# Reading a minibinder interface on a DUF433 protein

Our target is a bacterial DUF433 domain-containing protein. Its binding site spans helices and loops, mixing charged side chains with nonpolar patches.

Target sequence: MLTIESINLITTDPAVRGGRPCIAGTGLRVIDIAMAALFHQRAPGEIAADYDLSLAEVHAALAYYYQYKEAMDADIRAVITSADALKAERIGSRGPSLLSR

Starting design, a 93-residue minibinder: MSRRRRGRALDLPPRFHDVFEEFYEDQFYYVLSNLQDGFDPERYGKIFVRLMRRRAREEGNEALAELADYIEEEVLDDDMEIVVEMIEEAEAR

All the structures and outcomes here are computed predictions, and none has been tested in an experiment.

## 1. F39N/R54K

Problem: Predict the direction in which F39N/R54K shifts the starting design's affinity.

Solution: Downward; predicted affinity drops sharply. Originally, the binder's loop residue F39 rests against target R17, G27 and L28, while R54 in helix 2 forms salt bridges with target E46 and D50. The variant has no reliable bound model. Losing the ring, shortening the positive side chain, or both could be responsible.

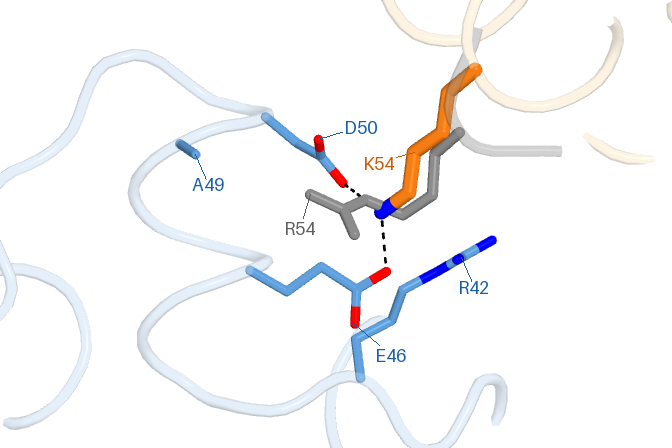
R54K, with the old side chain gray, the new one orange, and target R42, E46, A49 and D50 blue. Only one of the repeated predictions is pictured each time, with dashes for its possible hydrogen bonds; some don't hold up in repeat predictions, and the text doesn't count them.

## 2. D37N

Problem: Say whether D37N hurts or helps predicted binding.

Solution: It hurts badly. D37, in binder helix 1, forms salt bridges with target R17 and R29, and with asparagine there the binder cannot be placed confidently. The two side chains are similar in size, so the missing negative charge is the likely cause.

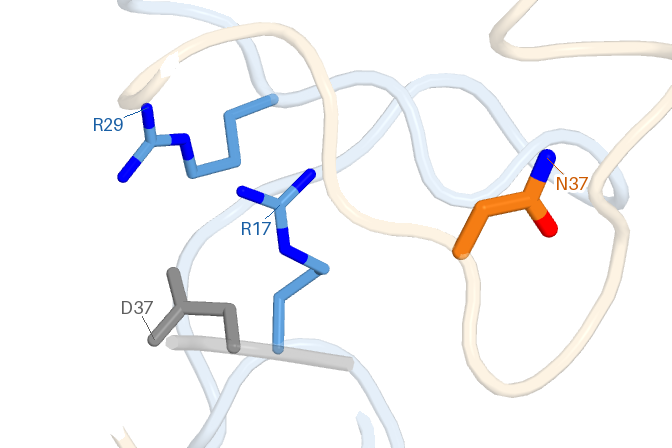
D37N laid onto the earlier design's pose, beside target R17 and R29.

## 3. Y29D/R54E

Problem: Is Y29D/R54E predicted to strengthen or weaken binding?

Solution: It is predicted to weaken it greatly. Y29 in binder helix 1 normally lies against target A83, L86, K87 and R90. Aspartate removes that ring, and glutamate at 54 would face the target's acidic E46 and D50. Either could do harm, but no dependable complex emerges for us to inspect.

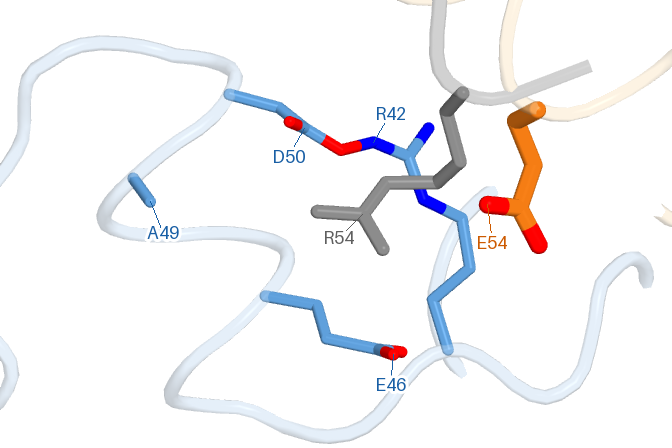
R54E with target R42, E46, A49 and D50.

## 4. R54N

Problem: Is the R54N variant a stronger binder?

Solution: No, it is predicted to be weaker. N54 hydrogen-bonds to target D50 but lacks arginine's salt bridges, suggesting that charge and reach matter here. The binder also shifts: its Y30 moves from target M35 to Y51, its Y29 gains a hydrogen bond to target D84, and its R43 loses one to the backbone of target Y51.

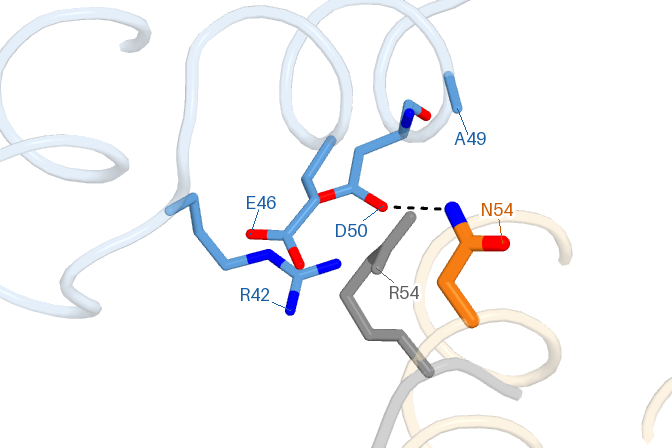
R54N beside target R42, E46, A49 and D50.

## 5. N34G/E58W

Problem: If we make N34G/E58W, do we lose affinity?

Solution: Yes, predicted affinity falls steeply. Beforehand, N34 in binder helix 1 hydrogen-bonds to target R17, and E58 in helix 2 pairs with target R42. Afterward, the binder's placement is uncertain. Glycine may loosen the helix and tryptophan cannot form a salt bridge, but we cannot separate their effects.

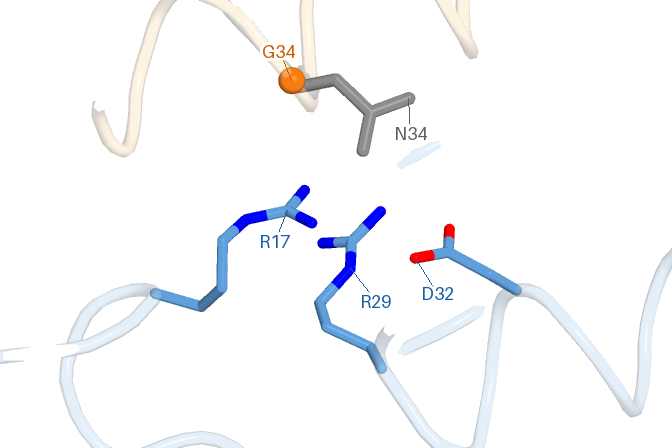
N34G with target R17, R29 and D32.

## 6. S33Y/R54N

Problem: Will the target be bound less tightly after S33Y/R54N?

Solution: Yes, far less tightly in the prediction, which yields no trustworthy complex. R54N alone is less damaging, so S33Y appears to add harm. The small S33 in binder helix 1 hydrogen-bonds to target R29, and tyrosine may not fit there.

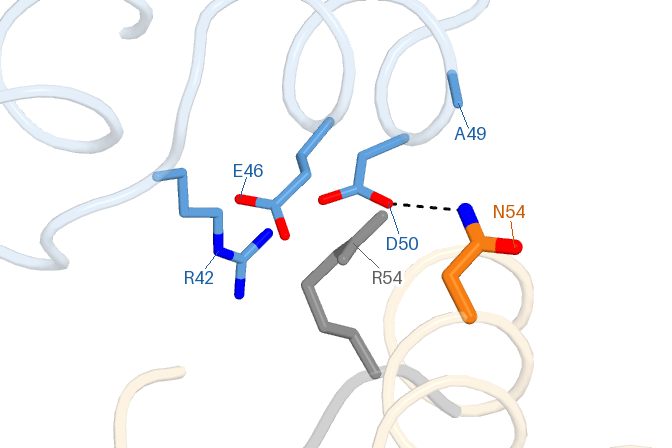
R54N near target R42, E46, A49 and D50.

## 7. I47L

Problem: Predict which way I47L moves affinity for the target.

Solution: Downward; computed affinity drops a long way. I47 in binder helix 2 sits against target Y51, whereas the leucine variant finds no convincing position. Both residues are nonpolar and equal in size. Branching may matter, though the contacts do not explain so large an effect.

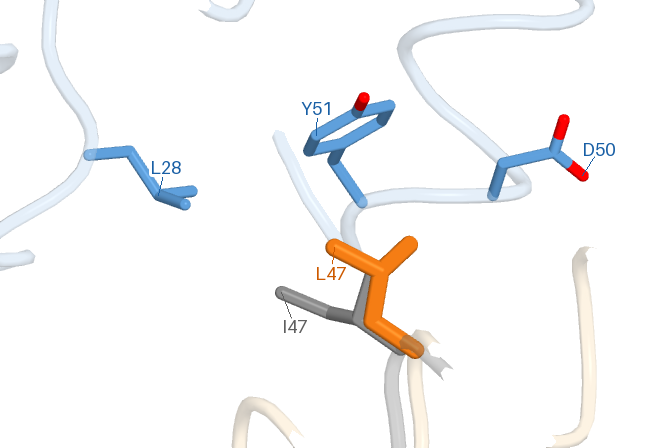
I47L with target L28, D50 and Y51.

## 8. A9R/Y30D

Problem: Say whether A9R/Y30D hurts or helps modelled binding.

Solution: It helps, and this replaces the start as the best design so far. In binder helix 1, position 30 trades packing against target M35 for a hydrogen bond to target H40. The loop residue A9 only grazes target L98, and R9 makes no lasting contact. The binder shifts, bringing its Y29 against target I80 and D84, with a hydrogen bond to the latter. Aspartate plausibly suits the histidine, but neither mutation is tested alone.

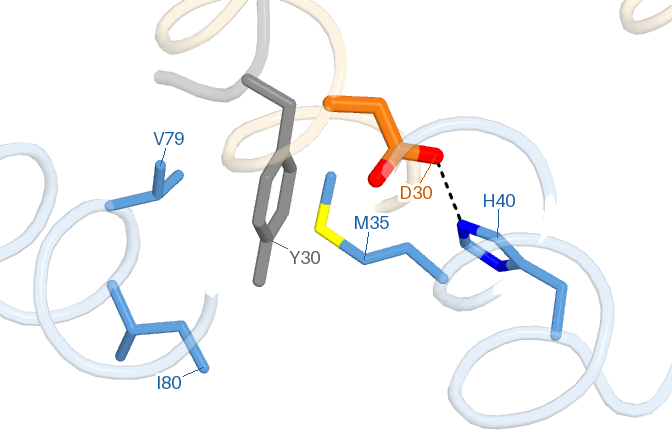
Y30D with target M35, H40, V79 and I80.

## 9. Q27T

Problem: Is adding Q27T predicted to strengthen or weaken binding?

Solution: It is predicted to weaken it, so we keep glutamine. Q27 in binder helix 1 merely brushes target H40, and threonine has no consistent partner. The binder moves and its S33 loses contact with target V79, so the cost may be indirect.

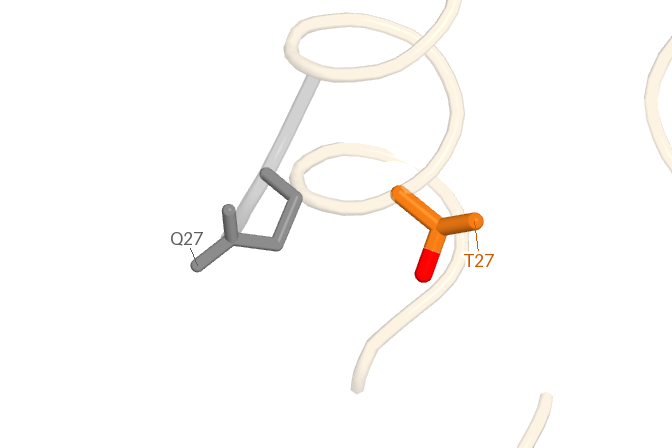
Q27T, with the old binder laid onto the new pose and no target residue close enough to draw.

## 10. S33A/E58L

Problem: Is the S33A/E58L variant a stronger binder?

Solution: No, it is expected to be much weaker, and its bound arrangement is unresolved. Alanine lacks the hydroxyl that binder S33 offers target R29, while leucine lacks the charge that pairs binder E58 with target R42. Either loss could matter.

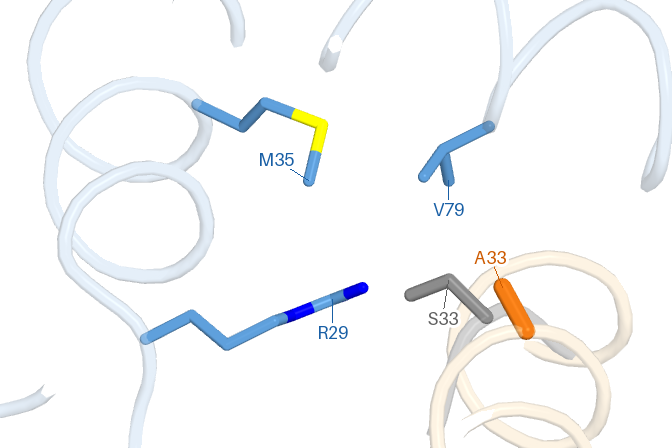
S33A with target R29, M35 and V79.

## 11. Q36P/E58N

Problem: If we make Q36P/E58N, do we lose affinity?

Solution: Yes, modelled affinity falls heavily, with no credible placement on the target. Binder Q36 only skims target S82 and L86, but proline could distort helix 1 right beside D37. E58N also removes the charge facing target R42, so the cause remains ambiguous.

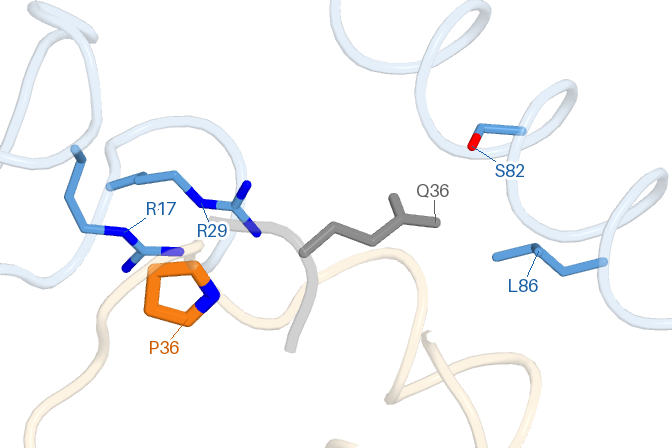
Q36P laid onto the earlier design's pose, with target R17, R29, S82 and L86.

## 12. D79L

Problem: Will the target be bound less tightly after D79L?

Solution: No, it is predicted to be bound far more tightly, and this becomes the best design so far. D79 in binder helix 3 has no stable target contact, and leucine only just reaches target L98. More happens elsewhere as the pose shifts. Binder R9 settles against target L99 and S100, and binder L10 forms a backbone-to-backbone hydrogen bond with target L98, although binder R43 loses its bond to the backbone of target D52. Replacing a charge with a nonpolar group may help the target's leucine-bearing tail lie against the binder.

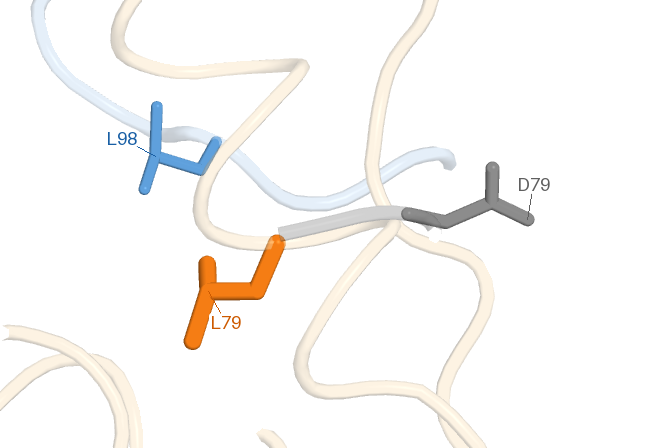
D79L near target L98, with the old binder laid onto the new pose.

## 13. D30H/F39W

Problem: Predict the direction in which D30H/F39W shifts affinity.

Solution: Downward; expected affinity drops greatly. Binder position 30 switches its hydrogen bond from target H40 to Y51. W39 keeps phenylalanine's packing partners and adds hydrogen bonds to the backbone of target T26 and G27. Binder F28 and R50 gain contacts too, so the contacts do not readily explain the loss, and neither mutation can be singled out.

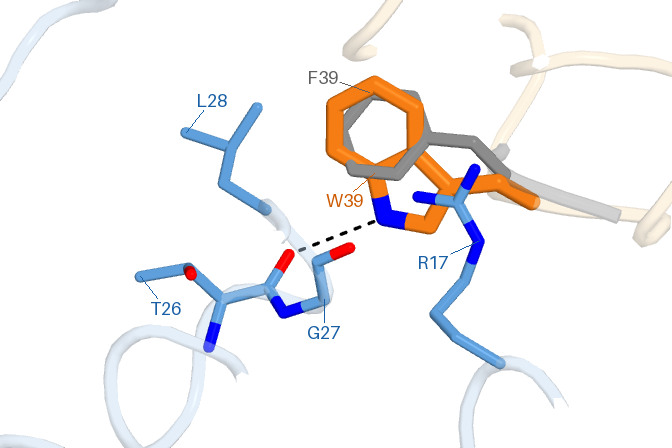
F39W with target R17, T26, G27 and L28.

## 14. R9E/A90L

Problem: Say whether R9E/A90L hurts or helps predicted binding.

Solution: Neither; it stays about the same, and we do not carry the pair forward. Binder position 9 lies along target L98, L99 and S100 with either charge, suggesting that this contact depends little on charge. In helix 3, L90 packs against target L86 and R90, where alanine only grazes L86 and E89. Opposing effects could also be cancelling.

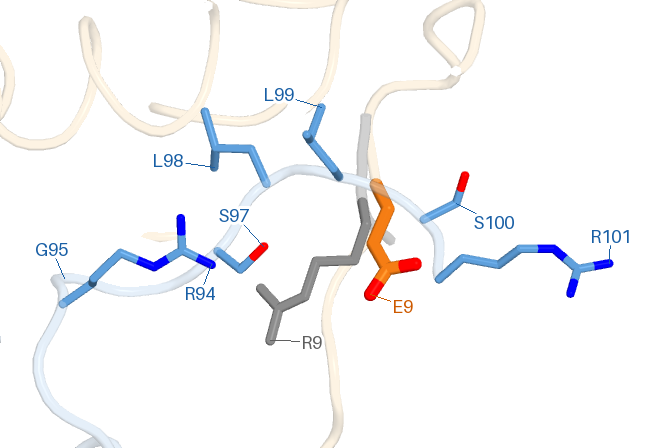
R9E beside target residues including S97, L98, L99 and S100.

## 15. F28E

Problem: Is F28E predicted to strengthen or weaken binding?

Solution: It is predicted to strengthen it, giving a new best design so far. F28 in binder helix 1 leans on target K87. Glutamate retains that contact and adds salt bridges to target K87 and R90, so it probably suits this basic patch better than a ring does. Binder M86 and A90 also come to rest against target R90 and E89, respectively.

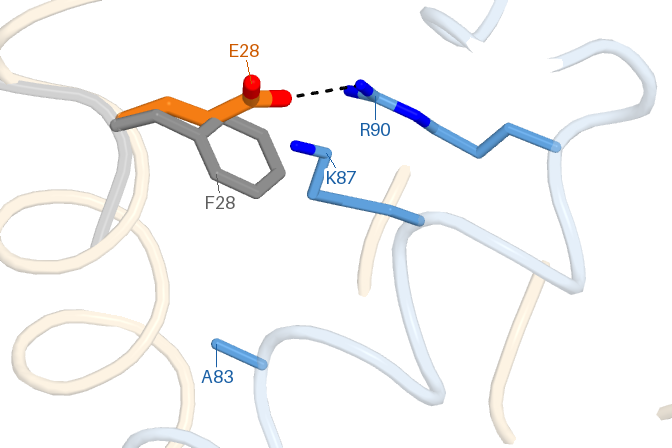
F28E with target A83, K87 and R90.

## 16. Q27T

Problem: With D79L and F28E now present, is the Q27T variant a stronger binder?

Solution: No, it is predicted to bind about as well, and Q27 stays. The faint contact with target H40 again disappears. Binder E28 loses its salt bridge to target K87, while binder R43 gains a hydrogen bond to the backbone of target Y51, perhaps in compensation. Compare design 9: this mutation's effect seems to depend on the surrounding sequence.

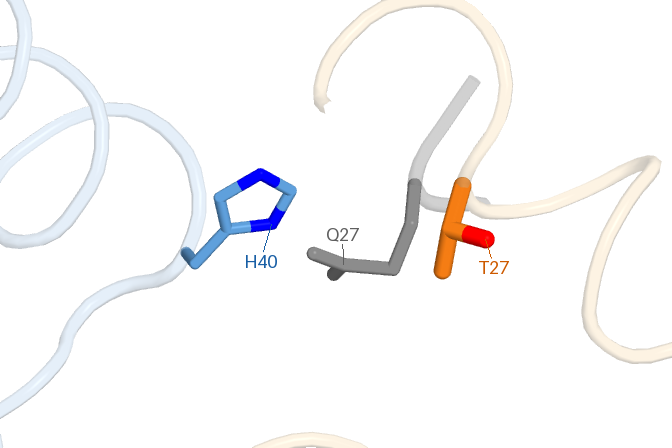
Q27T near target H40.

## 17. D37Y/E58L

Problem: If we make D37Y/E58L, do we lose affinity?

Solution: Yes, computed affinity falls sharply, and the pair is set aside. Binder D37 by now forms salt bridges with target R17, R20 and R29; tyrosine merely lies against R17 and R20. L58 gives up the salt bridge to target R42. Binder N34 also loses its hydrogen bonds to target R17 and D32, and binder S33 leaves target V79. Lost charge pairing is a likely cause, consistent with D37N, though both mutations may contribute.

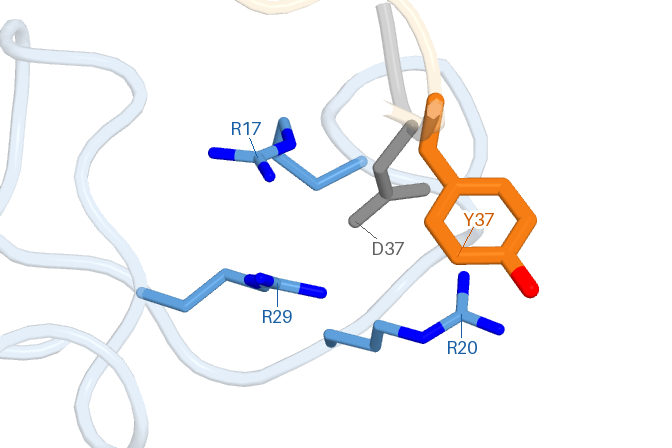
D37Y with target R17, R20 and R29.

## What does this target want from a binder?

The best design overall is design 15, which carries A9R/F28E/Y30D/D79L. It is predicted to bind far better than the start, and its interface is modelled with confidence.

Final sequence: MSRRRRGRRLDLPPRFHDVFEEFYEDQEYDVLSNLQDGFDPERYGKIFVRLMRRRAREEGNEALAELADYIEEEVLDDLMEIVVEMIEEAEAR

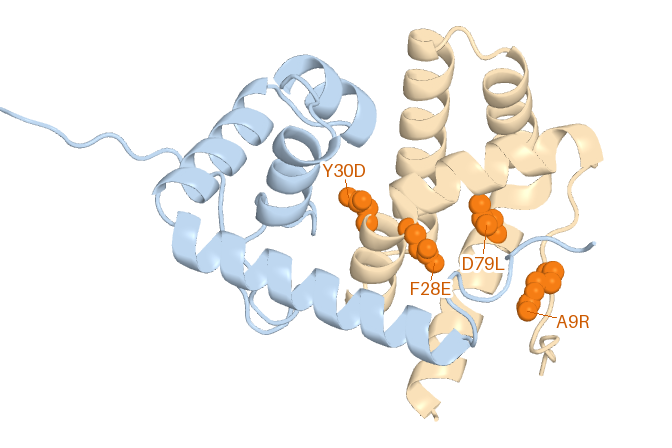
The whole final complex, with the target pale blue, the binder pale orange and side chains that differ from the start as orange spheres.

On binder helix 1, the predictions favor acidic residues facing the target's basic patches: D37 for R17, R20 and R29, and E28 for K87 and R90. Between them, Y29 supplies a ring against the target helix, and the small polar D30, S33 and N34 supply hydrogen bonds, although the evidence for those four comes from paired mutations.

Beyond that helix, the favored design keeps F39 against target R17, G27 and L28, isoleucine at 47 against target Y51, a long positive R54 for target E46 and D50, and an acidic E58 for target R42. The target's tail, around L98 and L99, meets the backbone of binder L10 and side chains including L12, F20 and Y24. Nearby, leucine is strongly favored over aspartate at binder position 79.

The predictions argue against neutralizing D37, replacing R54 with a short neutral residue, or crowding position 33. They also argue against assuming that a similar side chain is a safe one, since even I47L carries a large predicted cost.